Biochemist: The target is an anti-sigma factor antagonist from Streptomyces.

Its sequence: MTGNRPDPEGHTELDVRTGRPTPDSRLITVSGELDRGTRDRFDRVARAVLAERPATVLVELSGTGFIDSSGLTSLINAYRTALQTGVRLALVAPSEPVARILALTGIDQVIDSYPTSGAALHA

The starting nanobody, numbered sequentially rather than by an antibody scheme: EVQLVESGGGLVQPGRSLTLSCAASGFTSSITLMGWYRQAPGKQRELVAAIKGGFIDYADSVKGRFTISRDNAKNSIYLQMNSLRPEDTALYYCAARSAGFSSKLYWGQGTQVTVSS

The two are predicted to dock like this:
Amino acid sequence: MTGNRPDPEGHTELDVRTGRPTPDSRLITVSGELDRGTRDRFDRVARAVLAERPATVLVELSGTGFIDSSGLTSLINAYRTALQTGVRLALVAPSEPVARILALTGIDQVIDSYPTSGAALHA
Amino acid sequence: EVQLVESGGGLVQPGRSLTLSCAASGFTSSITLMGWYRQAPGKQRELVAAIKGGFIDYADSVKGRFTISRDNAKNSIYLQMNSLRPEDTALYYCAARSAGFSSKLYWGQGTQVTVSS
């Protein structure tokens, strides 16, 4: 059943899942493309997770193949929200294309990144 | 042992300026994030300004009036507070996080700023 919604190519290309790897941390796993058209999904999930004020929030990006300026803004806004509430926010395993963009924009100097969730949690 | 030592607080009239200083010592790894938080009586502690590398963030209520700066060689940060208002009255805390294996913000004891005519 297709209803009134647009053709399937117009559906979100972003999957955002949450987890709790330790009692004091939350994990946000982001798969697909994080851009102007998909960022609202990430923003809503990140806002809800950060409102819990865990000690640590990890944003896992191994499945994120593309990020544009709107997606980068979403990551920075999540980091700013974490600062305001005393939550540590870090990235995990950004894919090669995403890691390159983070380096080119200097965001890798602002938001810490780790190769695994375990490394980030032991940090 | 980790220490954060604030100085520069005091009683000032509205419209005047103060500079707060914070010196960090005792960290075994490089300090990546430093910032100023404040707490007014009966309110929650709130971010005033934070600095990490080239990234600086300010609370909306202080933008254009307050400037954070950092001296990496001395592991120190400063807060230039201009055009002070009575609502800036609070205990101001220095906070820091190192690159090491800790999710913890370390806190100073705080320095009181009172803005009153």

Structural biologist: All the structures and binding effects here are computed, not measured.

Biochemist: Is binding to the target preserved in the nanobody's G100->R + S103->G variant?

Structural biologist: Preserved and improved, by prediction, so this becomes the running best. Both sites are in CDR3. Position 100 only grazes target A123 before and after, while G103 trades serine's packing against target R88 for light contact with A55, T56 and R88. Elsewhere, binder F55 gains contact with target L83, and binder S102 hydrogen-bonds to the backbone of target L121. The loop may settle differently, but neither substitution can take sole credit.

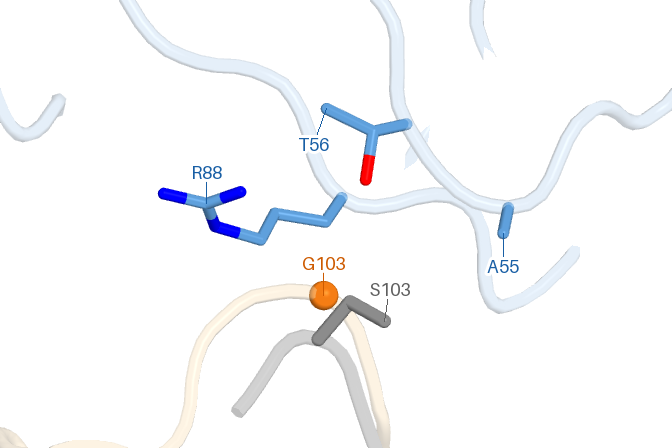
S103->G near target A55, T56 and R88, with the old side chain gray, the new one orange and target residues blue. These views use one predicted model apiece and draw its polar contacts as dashes; some don't hold up in repeat predictions, and the text doesn't count them.

Biochemist: Does F55->R + R97->F sacrifice binding strength?

Structural biologist: Yes, predicted strength falls sharply. In the running best, F55 of CDR2 rests against target Y79, L83 and V110, and R97 of CDR3 lies against target R88. The variant has no reliable placement. A charge on that hydrophobic patch is a plausible cause, though either substitution could contribute.

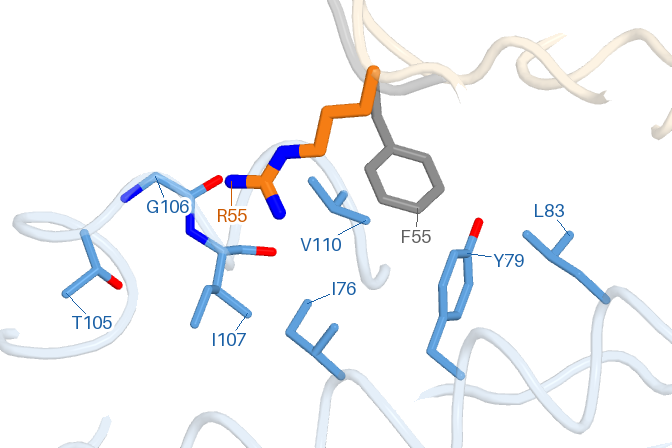
F55->R laid onto the earlier design's pose, with target I76, Y79, L83, T105, G106, I107 and V110.

Biochemist: If D57->N + R100->Y were the only difference from the running best, would binding remain the same?

Structural biologist: No, it is expected to decrease greatly, with no dependable bound structure. D57 in CDR2 forms a salt bridge with target R80, which neutral asparagine cannot keep. Since binder R100 only brushes target A123, I suspect the lost bridge matters more.

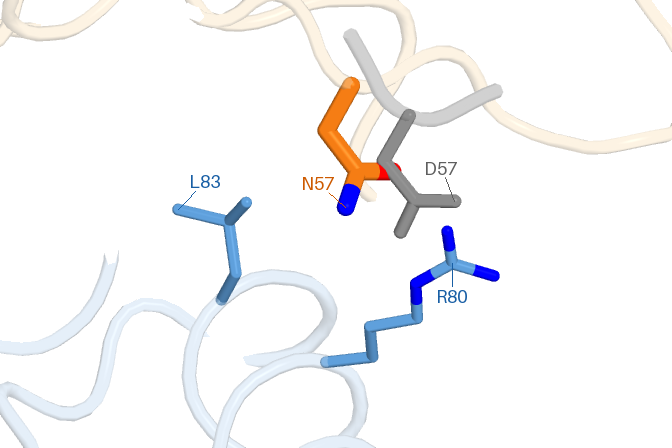
D57->N beside target R80 and L83.

Biochemist: Good or bad for binding: F55->K + F101->I?

Structural biologist: Very bad, in the prediction. Lysine replaces the ring covering target Y79, L83 and V110 with a flexible, charged chain, whereas F101 in CDR3 has only a marginal contact with target A123 to lose. That points toward position 55, although the complex is too uncertain to show new contacts.

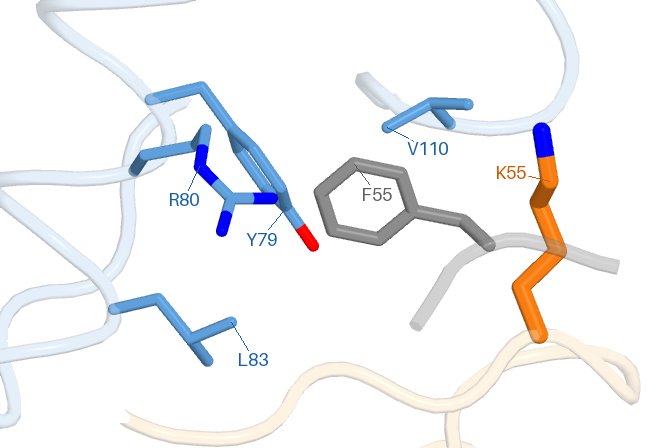
F55->K with target Y79, R80, L83 and V110.

Biochemist: Is binding preserved in the S102->P variant?

Structural biologist: Preserved and greatly improved, as modelled, and the proline is carried forward. This CDR3 position gives up its hydrogen bond to the backbone of target L121 and nestles against target R88 and A123. Proline restricts the backbone and offers a compact nonpolar ring, so it may hold the loop in a shape that fits. The gain comes despite binder K52 losing its packing against target V110.

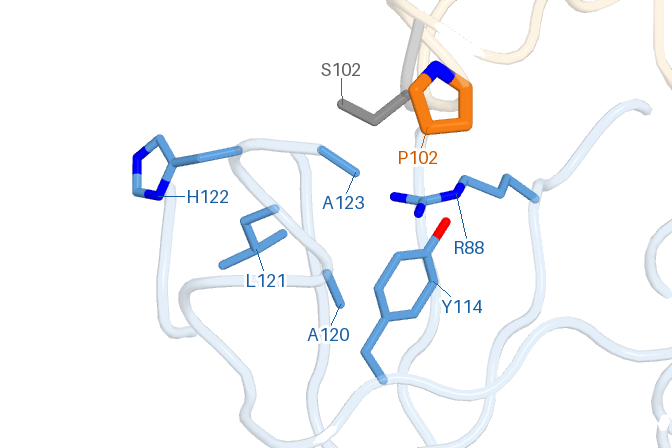
S102->P among target R88, Y114, A120, L121, H122 and A123.

Biochemist: Does R97->S + L105->D sacrifice binding strength?

Structural biologist: Yes, a large loss is predicted, and no clear binding mode remains. Binder R97 hydrogen-bonds to the backbone of target G86 and lies along target R88, while L105, also in CDR3, covers that same glycine. Serine probably lacks the reach, and aspartate is a poor replacement for a nonpolar cover.

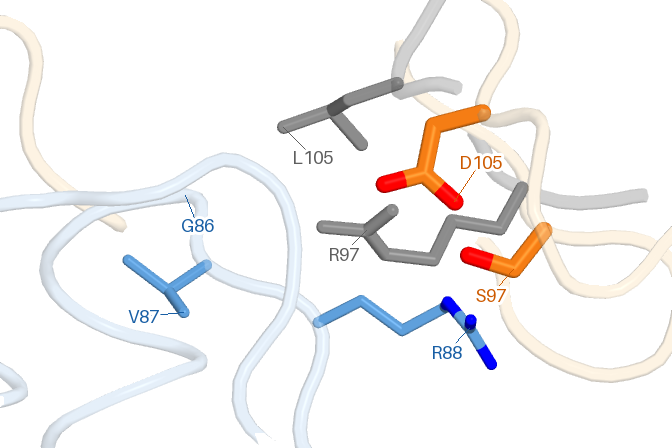
R97->S + L105->D with target G86, V87 and R88.

Biochemist: With R97->E + P102->Y as the only difference, would binding remain the same?

Structural biologist: No, computed binding drops steeply. Both original residues touch target R88, and binder R97 also bonds to the backbone of target G86. Glutamate might seem suited to a nearby arginine, but it cannot donate that hydrogen bond, and tyrosine removes proline's constraint. With no trustworthy structure, I cannot separate their effects.

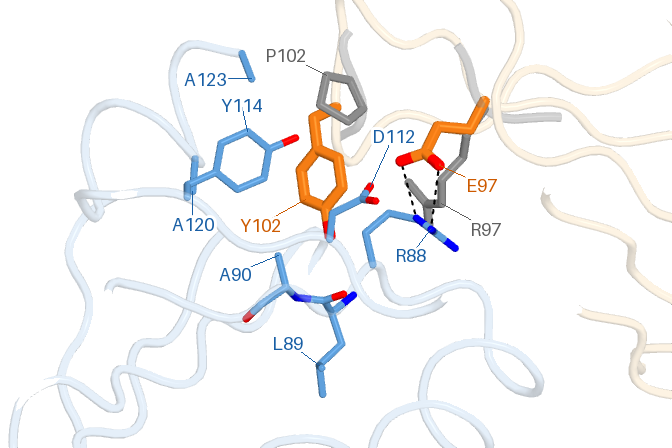
R97->E + P102->Y with target R88, L89, A90, D112, Y114, A120 and A123.

Biochemist: Good or bad for binding: F55->R + P102->N?

Structural biologist: Bad, by a wide predicted margin. Binder R55 loses target Y79 and L83 and merely skims V110, while binder N102 leaves target R88 and A123 for L121. The pose shifts too: framework Q44 and R45 meet target R53, binder D57 moves its packing from target R80 to L83, binder L33 leaves target L83, and binder R97 loses its bond to target G86. The new contacts apparently fail to compensate.

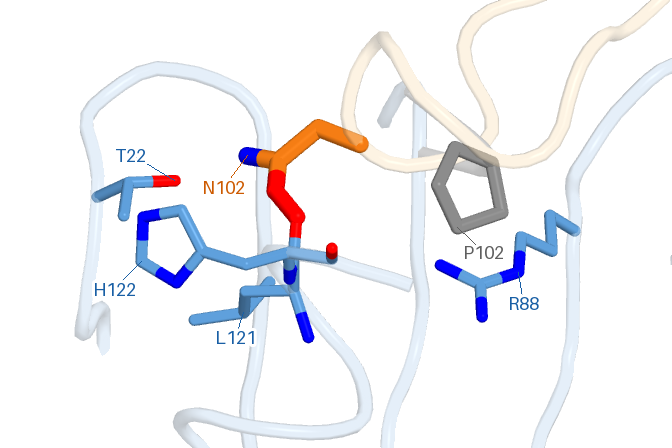
P102->N, with the old binder laid onto the new pose, near target T22, R88, L121 and H122.

Biochemist: Is binding preserved with P102->K alone?

Structural biologist: No, the prediction is that it's reduced. Lysine exchanges proline's packing against target R88 and A123 for contact with L121. Binder K102 and F101 both gain backbone hydrogen bonds with target A123, but binder L105 comes off target G86. This step suggests that the fit proline provides is worth more than added bonds to the target's tail.

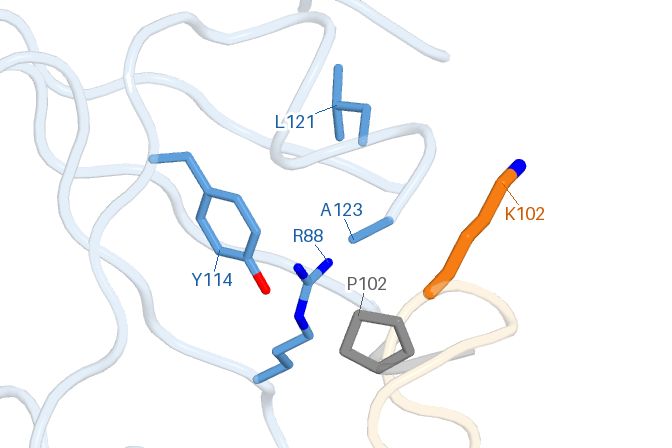
P102->K with target R88, Y114, L121 and A123.

Biochemist: Does A50->G + F55->R sacrifice binding strength?

Structural biologist: Yes, much of the modelled strength is lost, and the nanobody finds no convincing position. A50 in CDR2 only grazes target L83, so glycine removes little contact, though it may loosen the backbone. The likelier problem is again arginine replacing the ring on target Y79, L83 and V110.

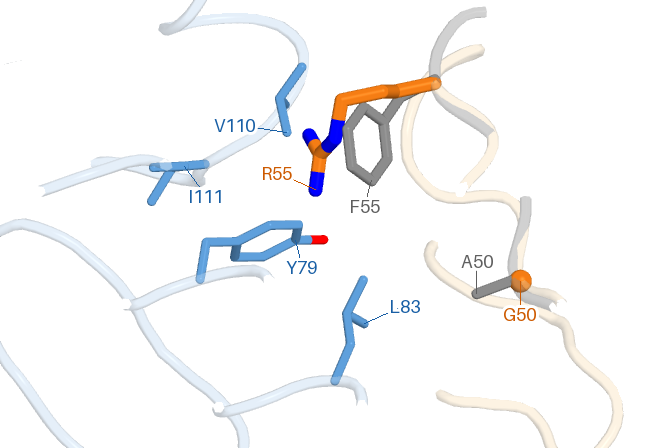
A50->G + F55->R laid onto the earlier design's pose, with target Y79, L83, V110 and I111.

Biochemist: If only A99->G + L105->I set a variant apart from the running best, would binding stay the same?

Structural biologist: No, it is predicted to fall a long way. In CDR3, A99 scarcely reaches target A123, and L105 sits against target G86. Glycine could make the loop floppier, and isoleucine branches closer to the backbone than leucine. Still, the variant's placement is uncertain, and the old contacts don't explain so large a loss.

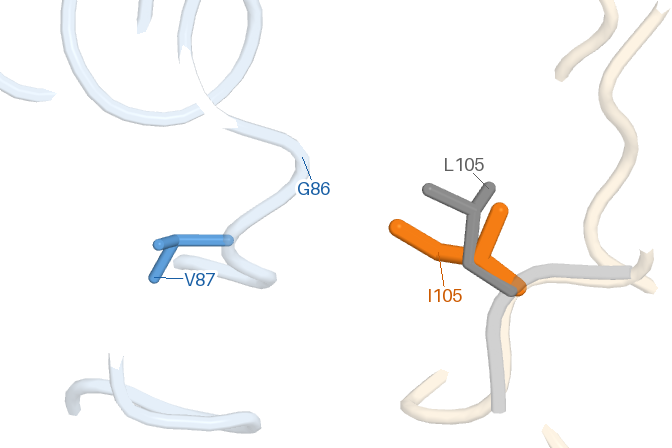
L105->I laid onto the earlier design's pose, beside target G86 and V87.

Biochemist: Good or bad for binding: L33->D + G103->L?

Structural biologist: Very bad, as computed, with no credible complex. L33 in CDR1 makes a hydrophobic contact with target L83, where aspartate would be costly to bury. Binder G103 lies lightly against target A55, T56 and R88, where leucine may not fit. Either could account for the result.

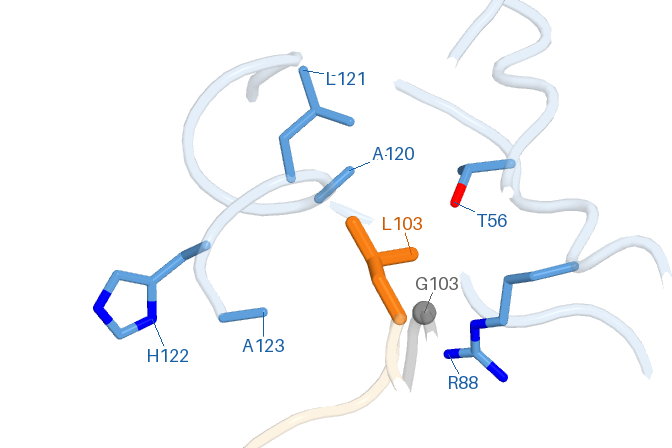
G103->L among target T56, R88, A120, L121, H122 and A123.

Biochemist: Is binding preserved in the R100->W + P102->E variant?

Structural biologist: No, predicted binding is heavily reduced, and the bound arrangement is unresolved. Tryptophan adds bulk where binder R100 hardly meets target A123, and glutamate removes the proline ring from target R88 and A123. Any attraction between glutamate and that arginine seems insufficient to rescue the pair.

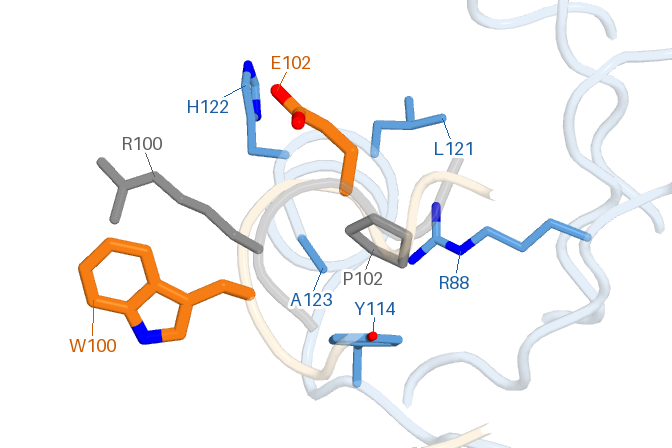
R100->W + P102->E with target R88, Y114, L121, H122 and A123.

Biochemist: Does Y58->S + F101->N sacrifice binding strength?

Structural biologist: No, predicted strength improves, and both substitutions join the running best. Y58 in CDR2 only brushes target R80, and serine makes no lasting contact. Binder position 101 stays in faint contact with target A123. Shedding little-used aromatic rings may help the loops settle, but the contacts don't explain the gain or show which substitution supplies it.

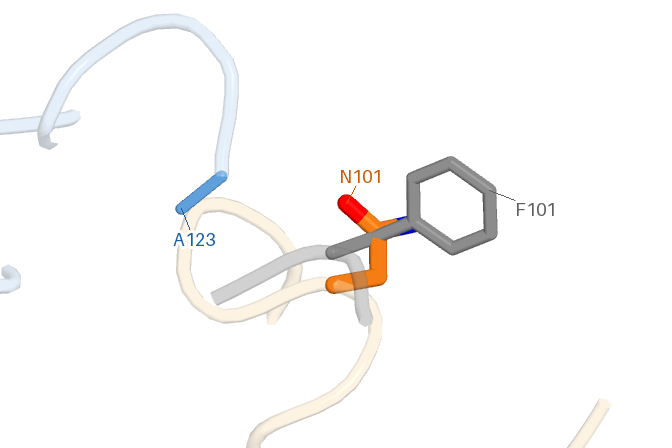
F101->N beside target A123.

Biochemist: If F55->T were the only difference from this running best, would binding remain the same?

Structural biologist: No, a large decrease is expected. Threonine keeps contact with target V110 but loses Y79 and L83. Binder K52 also loses its hydrogen bond to the backbone of target V110, and binder D57 shifts its packing from target R80 to L83. Binder K63 escapes the like charge of target R80, evidently to little benefit. Because threonine is uncharged, I infer that this patch needs a large nonpolar surface, and that avoiding charge is not enough.

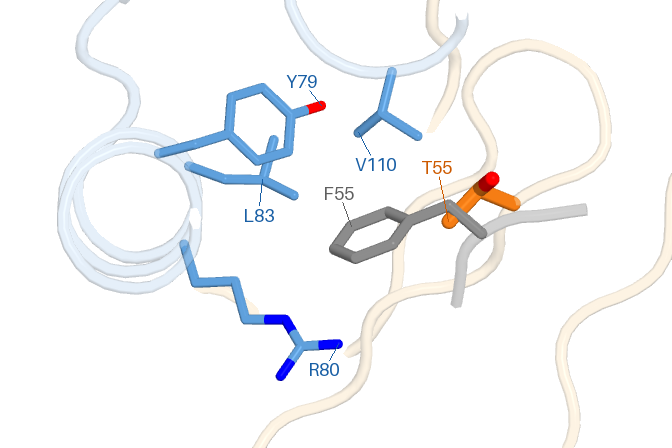
F55->T with target Y79, R80, L83 and V110.

Biochemist: Good or bad for binding: F55->Y + N101->Q?

Structural biologist: Bad, according to the prediction. Binder Y55 keeps target Y79 and V110 but loses L83, while Q101 grazes target A123 just as asparagine does. The added hydroxyl may nudge the ring out of its seat, although the glutamine could share the blame.

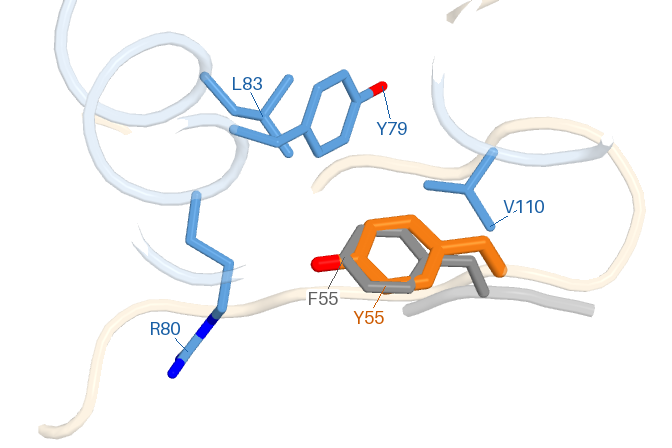
F55->Y with target Y79, R80, L83 and V110.

Biochemist: Is binding preserved in the L33->F + R97->E variant?

Structural biologist: No, modelled binding is far weaker, with no reliable geometry. Phenylalanine keeps binder position 33 hydrophobic but may crowd target L83, which leucine already reaches. Glutamate cannot reproduce binder R97's bond to the backbone of target G86, and offers less length to lay against target R88.

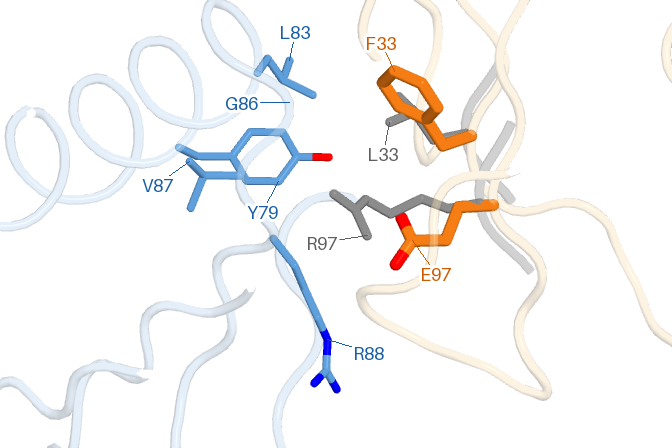
L33->F + R97->E laid onto the earlier design's pose, with target Y79, L83, G86, V87 and R88.

Biochemist: Does R97->Q + L105->E sacrifice binding strength?

Structural biologist: Yes, the computed loss is severe. Both original residues engage target G86, the arginine by a hydrogen bond and the leucine by packing. Glutamine can donate a hydrogen bond but is shorter than arginine, and glutamate brings charge to a nonpolar contact. These remain possible reasons, since the variant cannot be placed with confidence.

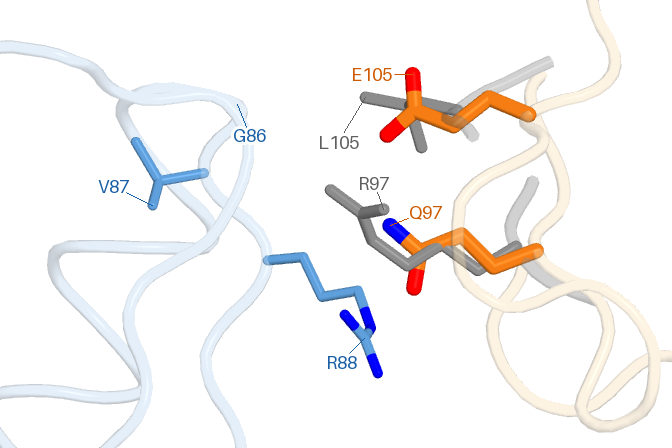
R97->Q + L105->E with target G86, V87 and R88.

Biochemist: With R100->E + L105->I as the only difference, would binding remain the same?

Structural biologist: No, it is predicted to decrease sharply, leaving no well-defined complex. The charge reverses at binder position 100, which only skims target A123, and isoleucine again replaces the leucine on target G86. Both steps containing L105->I fare badly, which suggests that shape matters there, though neither isolates it.

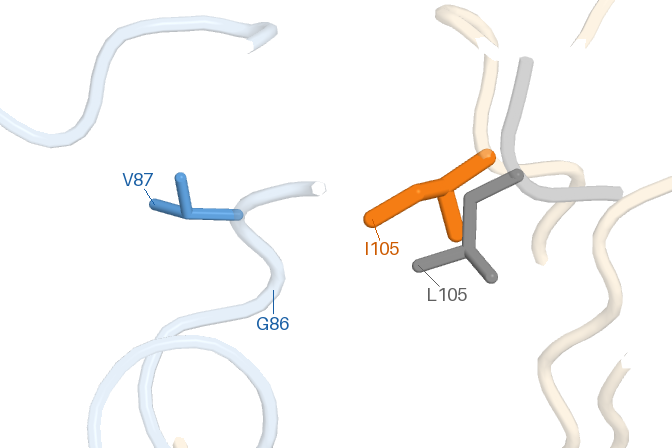
L105->I beside target G86 and V87.

Biochemist: Which design comes out best overall?

Structural biologist: The one carrying Y58->S + G100->R + F101->N + S102->P + S103->G. Its predicted binding is far better than the start's, and its interface is modelled with confidence.

Its sequence: EVQLVESGGGLVQPGRSLTLSCAASGFTSSITLMGWYRQAPGKQRELVAAIKGGFIDSADSVKGRFTISRDNAKNSIYLQMNSLRPEDTALYYCAARSARNPGKLYWGQGTQVTVSS

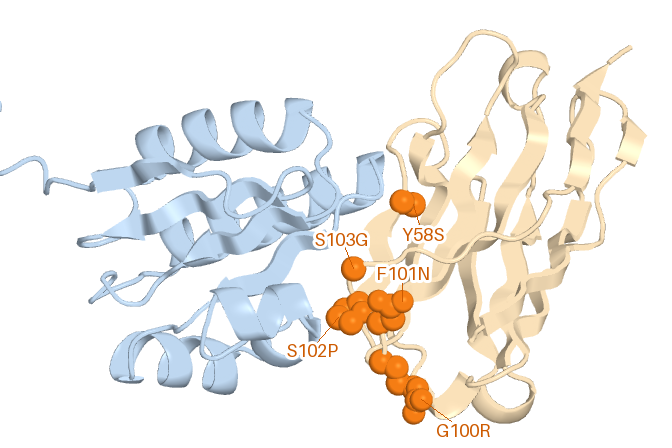
The whole final complex, with the target pale blue, the binder pale orange and side chains that differ from the start as orange spheres.

Biochemist: What does this target want from a binder?

Structural biologist: The predictions favor hydrophobic cover around target L83: binder F55 spanning target Y79, L83 and V110, with binder L33 and L47 alongside. Polar contacts surround it. Binder D57 forms a salt bridge with target R80, and binder R97 reaches the backbone of target G86. Binder K52 pairs with target D112, binder Y37 bonds to the backbone of target L83, and binder Q44 bonds to target R53, though no step varies these three.

In CDR3, they favor proline at 102 against target R88 and A123, the clearest gain from a single substitution, along with leucine at 105 over target G86 and probably a small residue at 103. Binder positions 58 and 101 appear to need no aromatic ring.

They argue against threonine at binder 55 and lysine at 102. From paired substitutions, and so less certainly, they also discourage positive charge or tyrosine at 55, other replacements for P102, neutralizing D57, and replacing L33, R97 or L105, even with chemically similar residues.